Interviewer: What is the target?

Designer: It is an Actinomycetes protein containing the C-terminal domain of the microcin J25-processing protein McjB, and our sequence may cover only one domain. Every structure and binding outcome we discuss comes from a prediction model, with nothing measured.

Interviewer: The target sequence is: MNRPLDAARPRLSPRRRLPARTAVAAACLLARLSPRHLRAVLSLLRRGARPATHDQALAARRDVTATSTLCAGRYCLQRSLAVVLLCRLRGTWPAWCTGVRMPPFAAHAWVEVDGRPVGEPEDVATYHVLITVPPK

The starting design, a 63-residue minibinder, is: MISEKERKFLKKLLEYLKKFVKENPNSEEARRFKKFYDYLAEAVKDDDDELLEIGILDYKIDQ

What does the site look like?

Designer: The target's helices supply A31, P35, R36, L38, R39, C76 and L77. Its strands supply W96, T98, V100, A107, H108, A109, H128, L130 and I131, and its loops add L33, S34, M102 and F105. The starting design is our baseline, though the model cannot place it reliably.

Interviewer: We begin with binder swaps Y16→F in helix 1, and E53→F and L57→F in helix 3. The old residues' contacts are unknown. Is this candidate an upgrade?

Designer: No, a predicted downgrade. It also lacks a reliable placement, so contacts cannot explain the result or single out a swap.

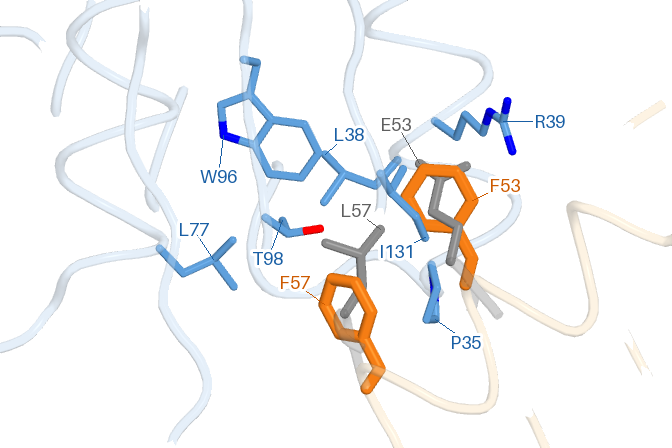
Binder swaps E53→F and L57→F near target P35, R39, W96 and I131, with old side chains gray, new ones orange and target residues blue. Only one of the repeated predictions is pictured each time, with dashes for its possible hydrogen bonds; the text follows the consensus of the predictions, so the two can differ.

Interviewer: Is E6→T, in helix 1 and likewise without known contacts, deleterious to binding?

Designer: No, it is predicted to be advantageous, and joins the baseline. The binder now settles into a defined position, with T6 resting against target H128 and hydrogen bonding to it. A short side chain bearing a hydroxyl may suit that histidine better than a long, charged one.

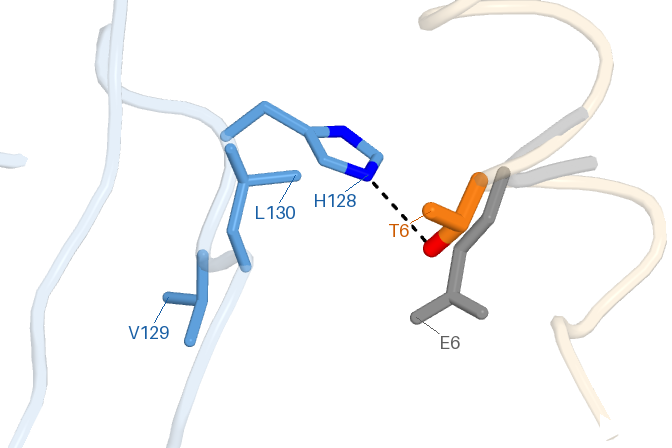
E6→T beside target H128, V129 and L130.

Interviewer: Helix 3's I56 lies against target L130 and I131. Assume I56→T is introduced. Is binding predicted to drop?

Designer: Yes, steeply, and the model no longer places the binder with confidence. Threonine is smaller and more polar, so this baseline may depend on isoleucine's hydrophobic contact.

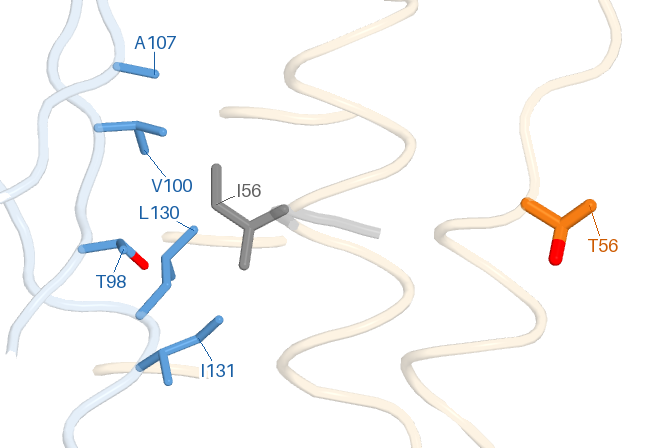
I56→T laid onto the earlier design's pose, near target V100, L130 and I131.

Interviewer: F9 in helix 1 touches target V100, M102 and H128. Is F9→W an upgrade?

Designer: No, a downgrade in the prediction. Tryptophan keeps those partners and adds target R101, but binder Y16 loses its contact with target F105, including a backbone hydrogen bond. The larger ring may nudge the helix out of position.

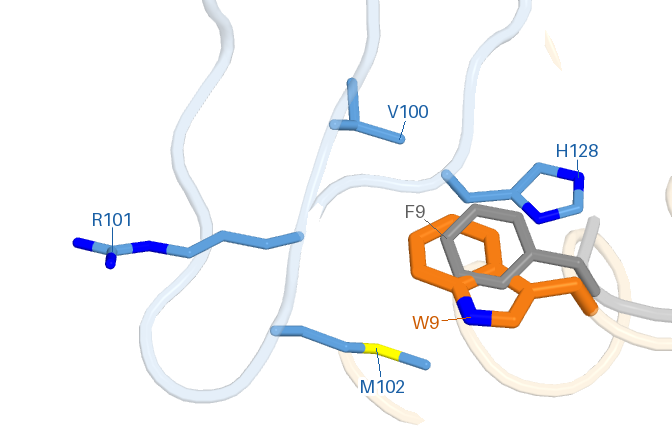
F9→W among target V100, R101, M102 and H128.

Interviewer: K60 in helix 3 has no consistent target partner. Is K60→M deleterious?

Designer: No, the predicted advantage is large, and we keep it. M60 nestles against target T98, A107, H108 and A109. Binder I61 shifts from T98 and A107 to A31, while I54 leaves target R36. Methionine probably fits because it offers lysine's reach without a charge to bury.

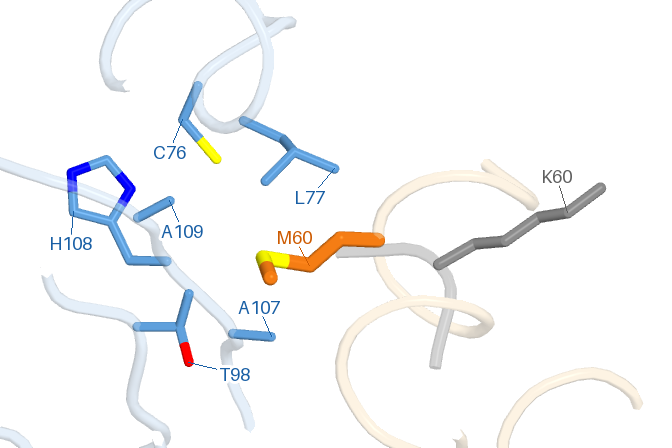
K60→M near target L77, T98, A107, H108 and A109.

Interviewer: Its neighbor Y59 sits against target F105 and A107. With Y59→F, is binding predicted to drop?

Designer: No, it's predicted to rise, so F59 enters the baseline. The ring keeps the same partners. Only the hydroxyl goes, which suggests that this nonpolar patch has little use for it.

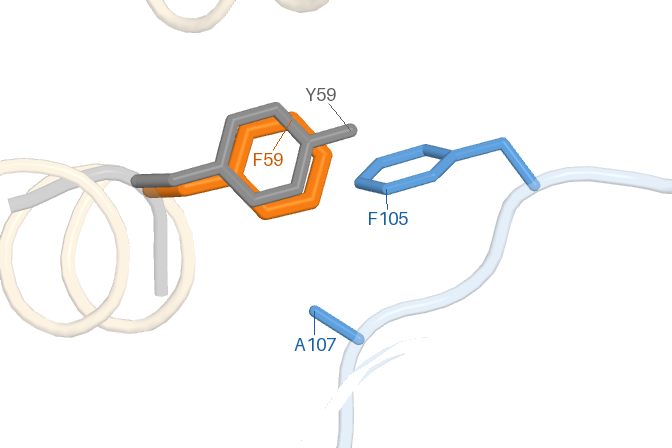
Y59→F beside target F105 and A107.

Interviewer: I54, also in helix 3, touches target P35. Is I54→L an upgrade?

Designer: No, more of a predicted sidegrade, so I54 stays. Leucine meets P35 too, and the two similar hydrophobic side chains seem interchangeable here.

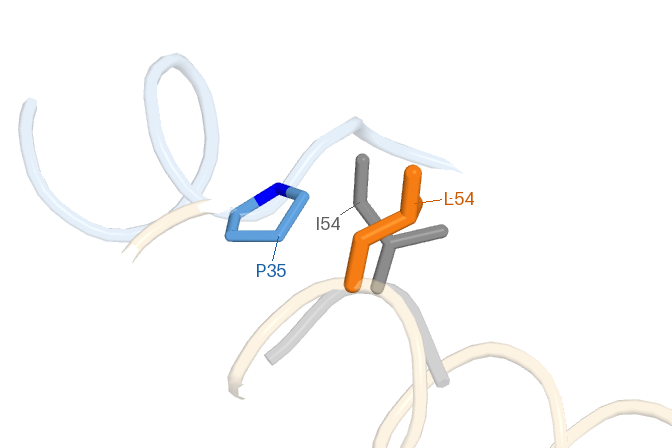
I54→L beside target P35.

Interviewer: Now L52→V, I56→T and D58→A come together in helix 3. L52 touches target L130, I56 touches V100, L130 and I131, and D58 has no lasting contact. Is the combination deleterious?

Designer: No, it is modelled as advantageous, and all three are carried forward. V52 only grazes L130, T56 retains L130 and I131, and A58 reaches target P35. Binder L13 and F36 gain V100 and I54 regains R36, although Y16 loses P103, P104 and its hydrogen bond to F105's backbone.

The binder appears to reseat itself, but no single swap can take the credit. T56 fares badly alone on the earlier baseline, so its effect probably depends on its surroundings, which now include M60 and F59.

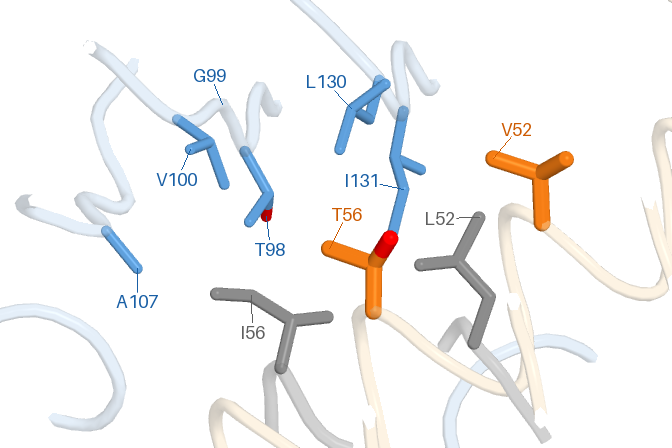
I56→T and L52→V near target V100, L130 and I131.

Interviewer: Y37 in helix 2 makes no regular contact with the target. Assuming Y37→H, is binding predicted to drop?

Designer: No, it's predicted to stay level. Histidine finds no steady partner either, and we retain Y37.

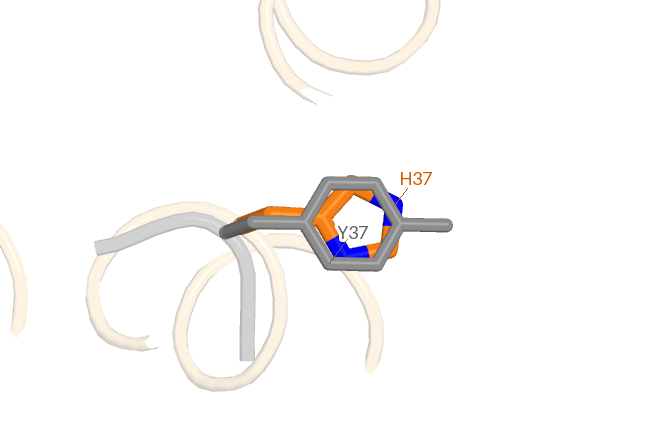
Y37→H, with no target residue close enough to draw.

Interviewer: Binder I54 now rests on target P35 and R36. Is I54→P an upgrade?

Designer: No, a severe predicted downgrade, leaving no trustworthy placement. Proline lacks the backbone hydrogen that a helix needs for bonding, so it probably distorts helix 3, which carries much of the interface.

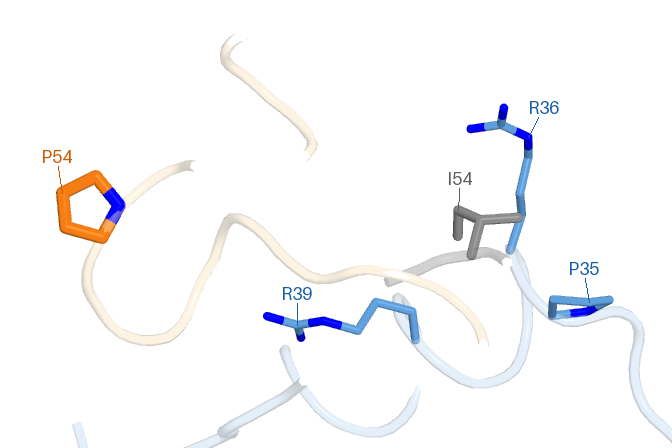
I54→P laid onto the earlier design's pose, near target P35, R36 and R39.

Interviewer: K5 in helix 1 leans on target H128. Is K5→E deleterious?

Designer: No, it is predicted to be neutral, and K5 stays. Glutamate leans on H128 as well, so the sign of the charge seems unimportant.

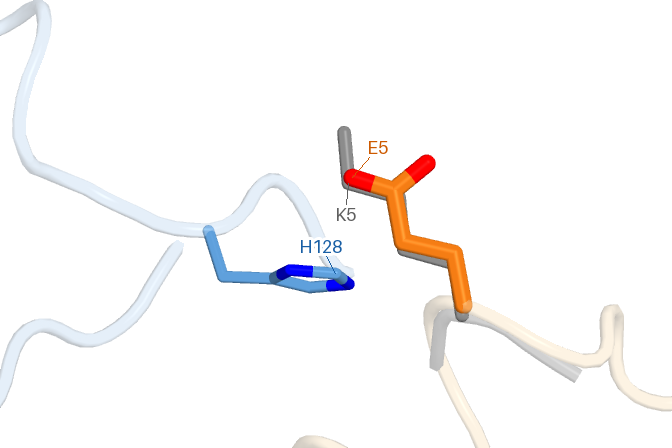
K5→E beside target H128.

Interviewer: Take I54→L, L57→M and M60→L together. On the target, I54 touches P35 and R36; L57 touches P35, R39, W96 and I131; and M60 touches L77, A107 and H108. Is binding predicted to drop?

Designer: Yes, it is. L54 lets go of R36, M57 trades R39 and W96 for L38 and L77, and L60 trades L77 for T98. Binder Y16 recovers its lost loop contacts, but L13 loses V100, T56 loses I131 and A58 loses P35. Since I54→L alone is neutral on an earlier baseline, I suspect the changed shapes at 57 or 60, though neither is isolated.

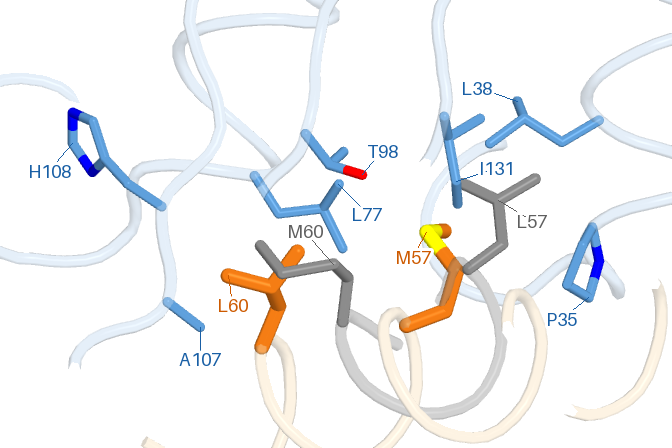
L57→M and M60→L near target P35, L38, L77, T98, A107 and H108.

Interviewer: L13 in helix 1 lies against target V100, M102 and F105. Is L13→Y an upgrade?

Designer: No, a large computed downgrade. Tyrosine keeps M102 and F105, but both it and binder F36 lose V100. Binder L57 also loses R39 and A58 loses P35, while T6, V52 and M60 gain contact with H128, L130 and A109, respectively. The ring is probably too bulky for leucine's space and shifts the interface.

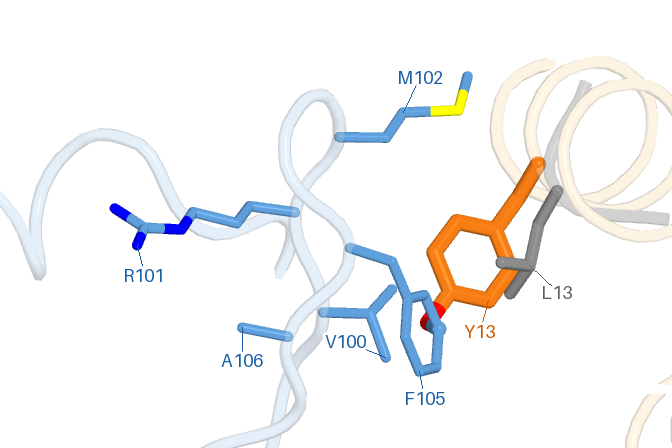
L13→Y among target V100, M102 and F105.

Interviewer: K45 in helix 2 has no stable contact with the target. Is K45→R deleterious?

Designer: No, the prediction is neutral. Arginine preserves the charge and has no stable partner either. The baseline stands.

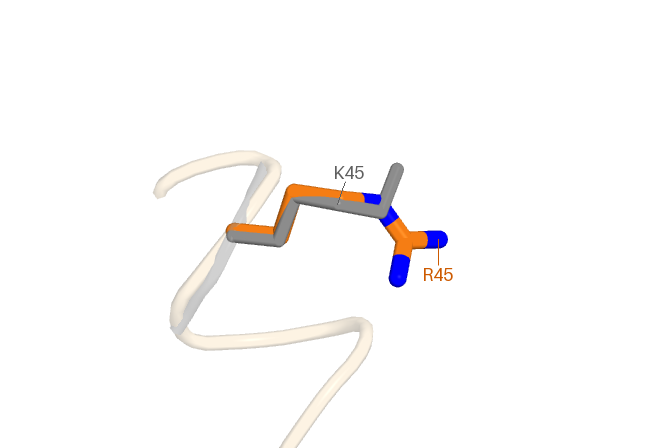
K45→R, with no target residue near enough to show.

Interviewer: I61 in helix 3 meets target P35 and L38. Suppose we introduce I61→Q. Is binding predicted to drop?

Designer: No, it's predicted to hold level, so I61 remains. Glutamine hydrogen bonds to the backbone of target A31 and L33. Binder V52 gains L130, while A58 loses P35 and M60 loses L77. The new polar bonds may roughly offset the lost hydrophobic contact.

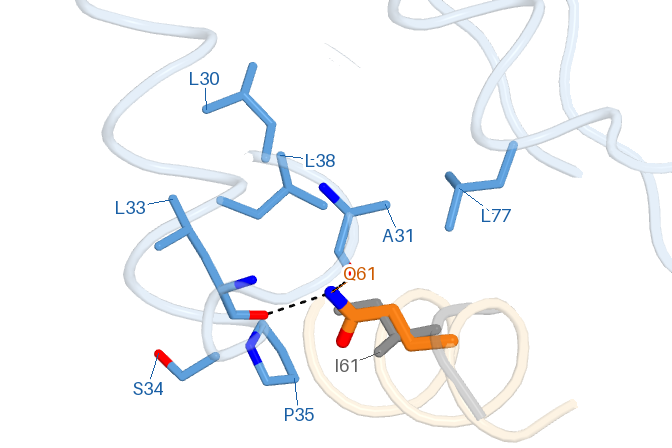
I61→Q near target A31, L33, P35 and L38.

Interviewer: What about I61→Q with I54→L and K12→E? I61 and I54 start from the same contacts, and K12 in helix 1 just brushes target M102. Is that an upgrade?

Designer: No, a predicted sidegrade, and none is kept. Q61 makes the same backbone bonds, L54 holds P35 and R36, E12 skims M102, and A58 loses P35. Again the exchanges seem to balance.

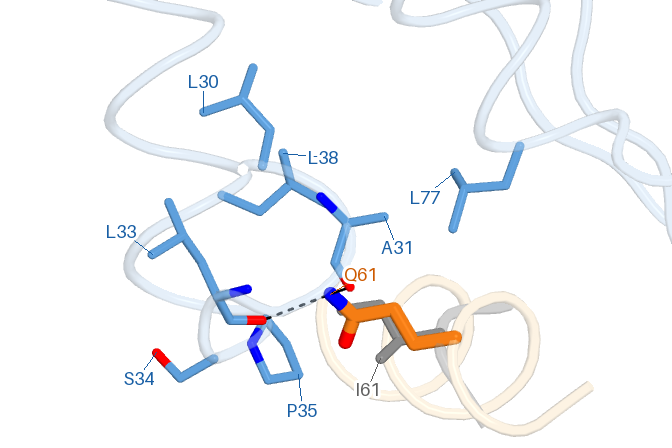
I61→Q near target A31, L33, P35 and L38, in the combined candidate.

Interviewer: Is K12→E deleterious alone, given lysine's faint contact with M102?

Designer: No, it is expected to be neutral, so K12 stays. Glutamate's contact is just as faint, which probably explains why reversing the charge matters little.

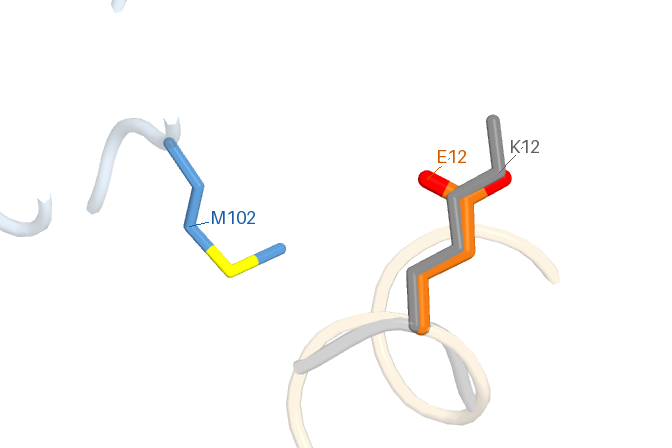
K12→E beside target M102.

Interviewer: Q63, on the binder's tail, hardly reaches target A107. Assume Q63→M. Is binding predicted to drop?

Designer: No, it's predicted to stay level, and we leave Q63. Binder M60 picks up target A109, but M63 itself only grazes A107, probably too lightly for its hydrophobicity to help.

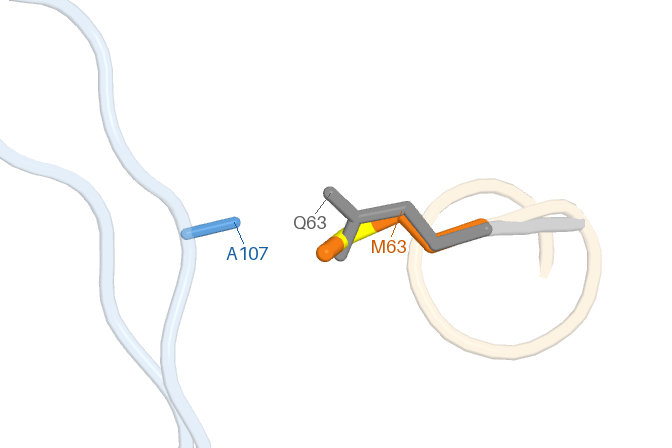
Q63→M beside target A107.

Interviewer: Is I54→L alone an upgrade on this baseline, where I54 touches target P35 and R36?

Designer: No, another predicted sidegrade. Leucine keeps both partners and seems an adequate substitute, although binder A58 loses P35. I54 stays.

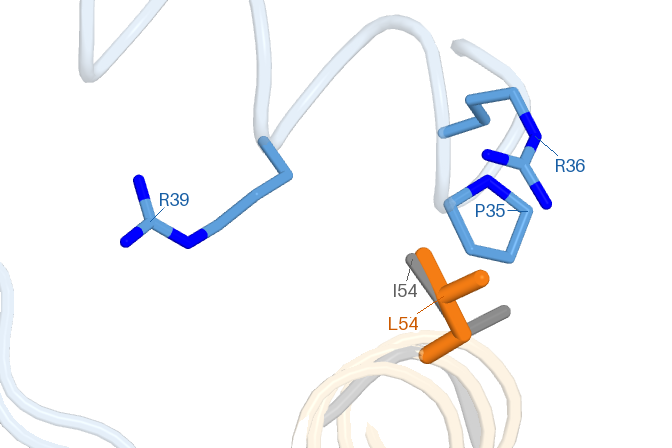
I54→L near target P35, R36 and R39.

Interviewer: Which design comes out best overall?

Designer: The one carrying E6→T, L52→V, I56→T, D58→A, Y59→F and K60→M. It is predicted to bind far better than the start, with a confidently modelled interface.

Its sequence is: MISEKTRKFLKKLLEYLKKFVKENPNSEEARRFKKFYDYLAEAVKDDDDELVEIGTLAFMIDQ

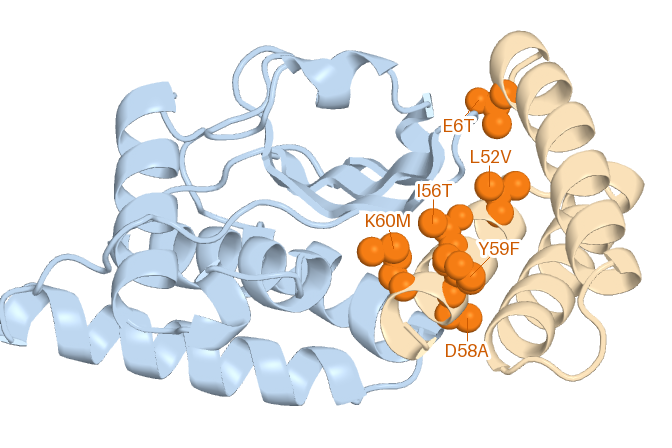
The final complex, with the target pale blue, the binder pale orange and side chains that differ from the start as orange spheres.

Interviewer: So what does this target want from a binder?

Designer: The predictions favor a mostly hydrophobic face with carefully sized side chains. In helix 1, that means a small hydrogen-bonding T6 at target H128, with F9, L13 and Y16 covering the V100, M102 and F105 patch, supported by helix 2's F33 and F36.

In helix 3, they favor flexible, uncharged M60 against target L77, A107 and H108, and nonpolar F59 against F105 and A107. L57 spans target P35, R39, W96 and I131, while I54, A58 and I61 gather around P35. Binder E50 and E53 form salt bridges with target R36 and R39, though their contributions are never isolated. Position 54 accepts leucine, 61 accepts glutamine, and the swaps tried at 5, 12, 37, 45 and 63 matter little.

The predictions argue against bigger rings at 9 and 13, proline at 54, lysine at 60, and the candidate combining M57 with L60. Threonine at 56, against target L130 and I131, is favored only in the company of the other retained swaps.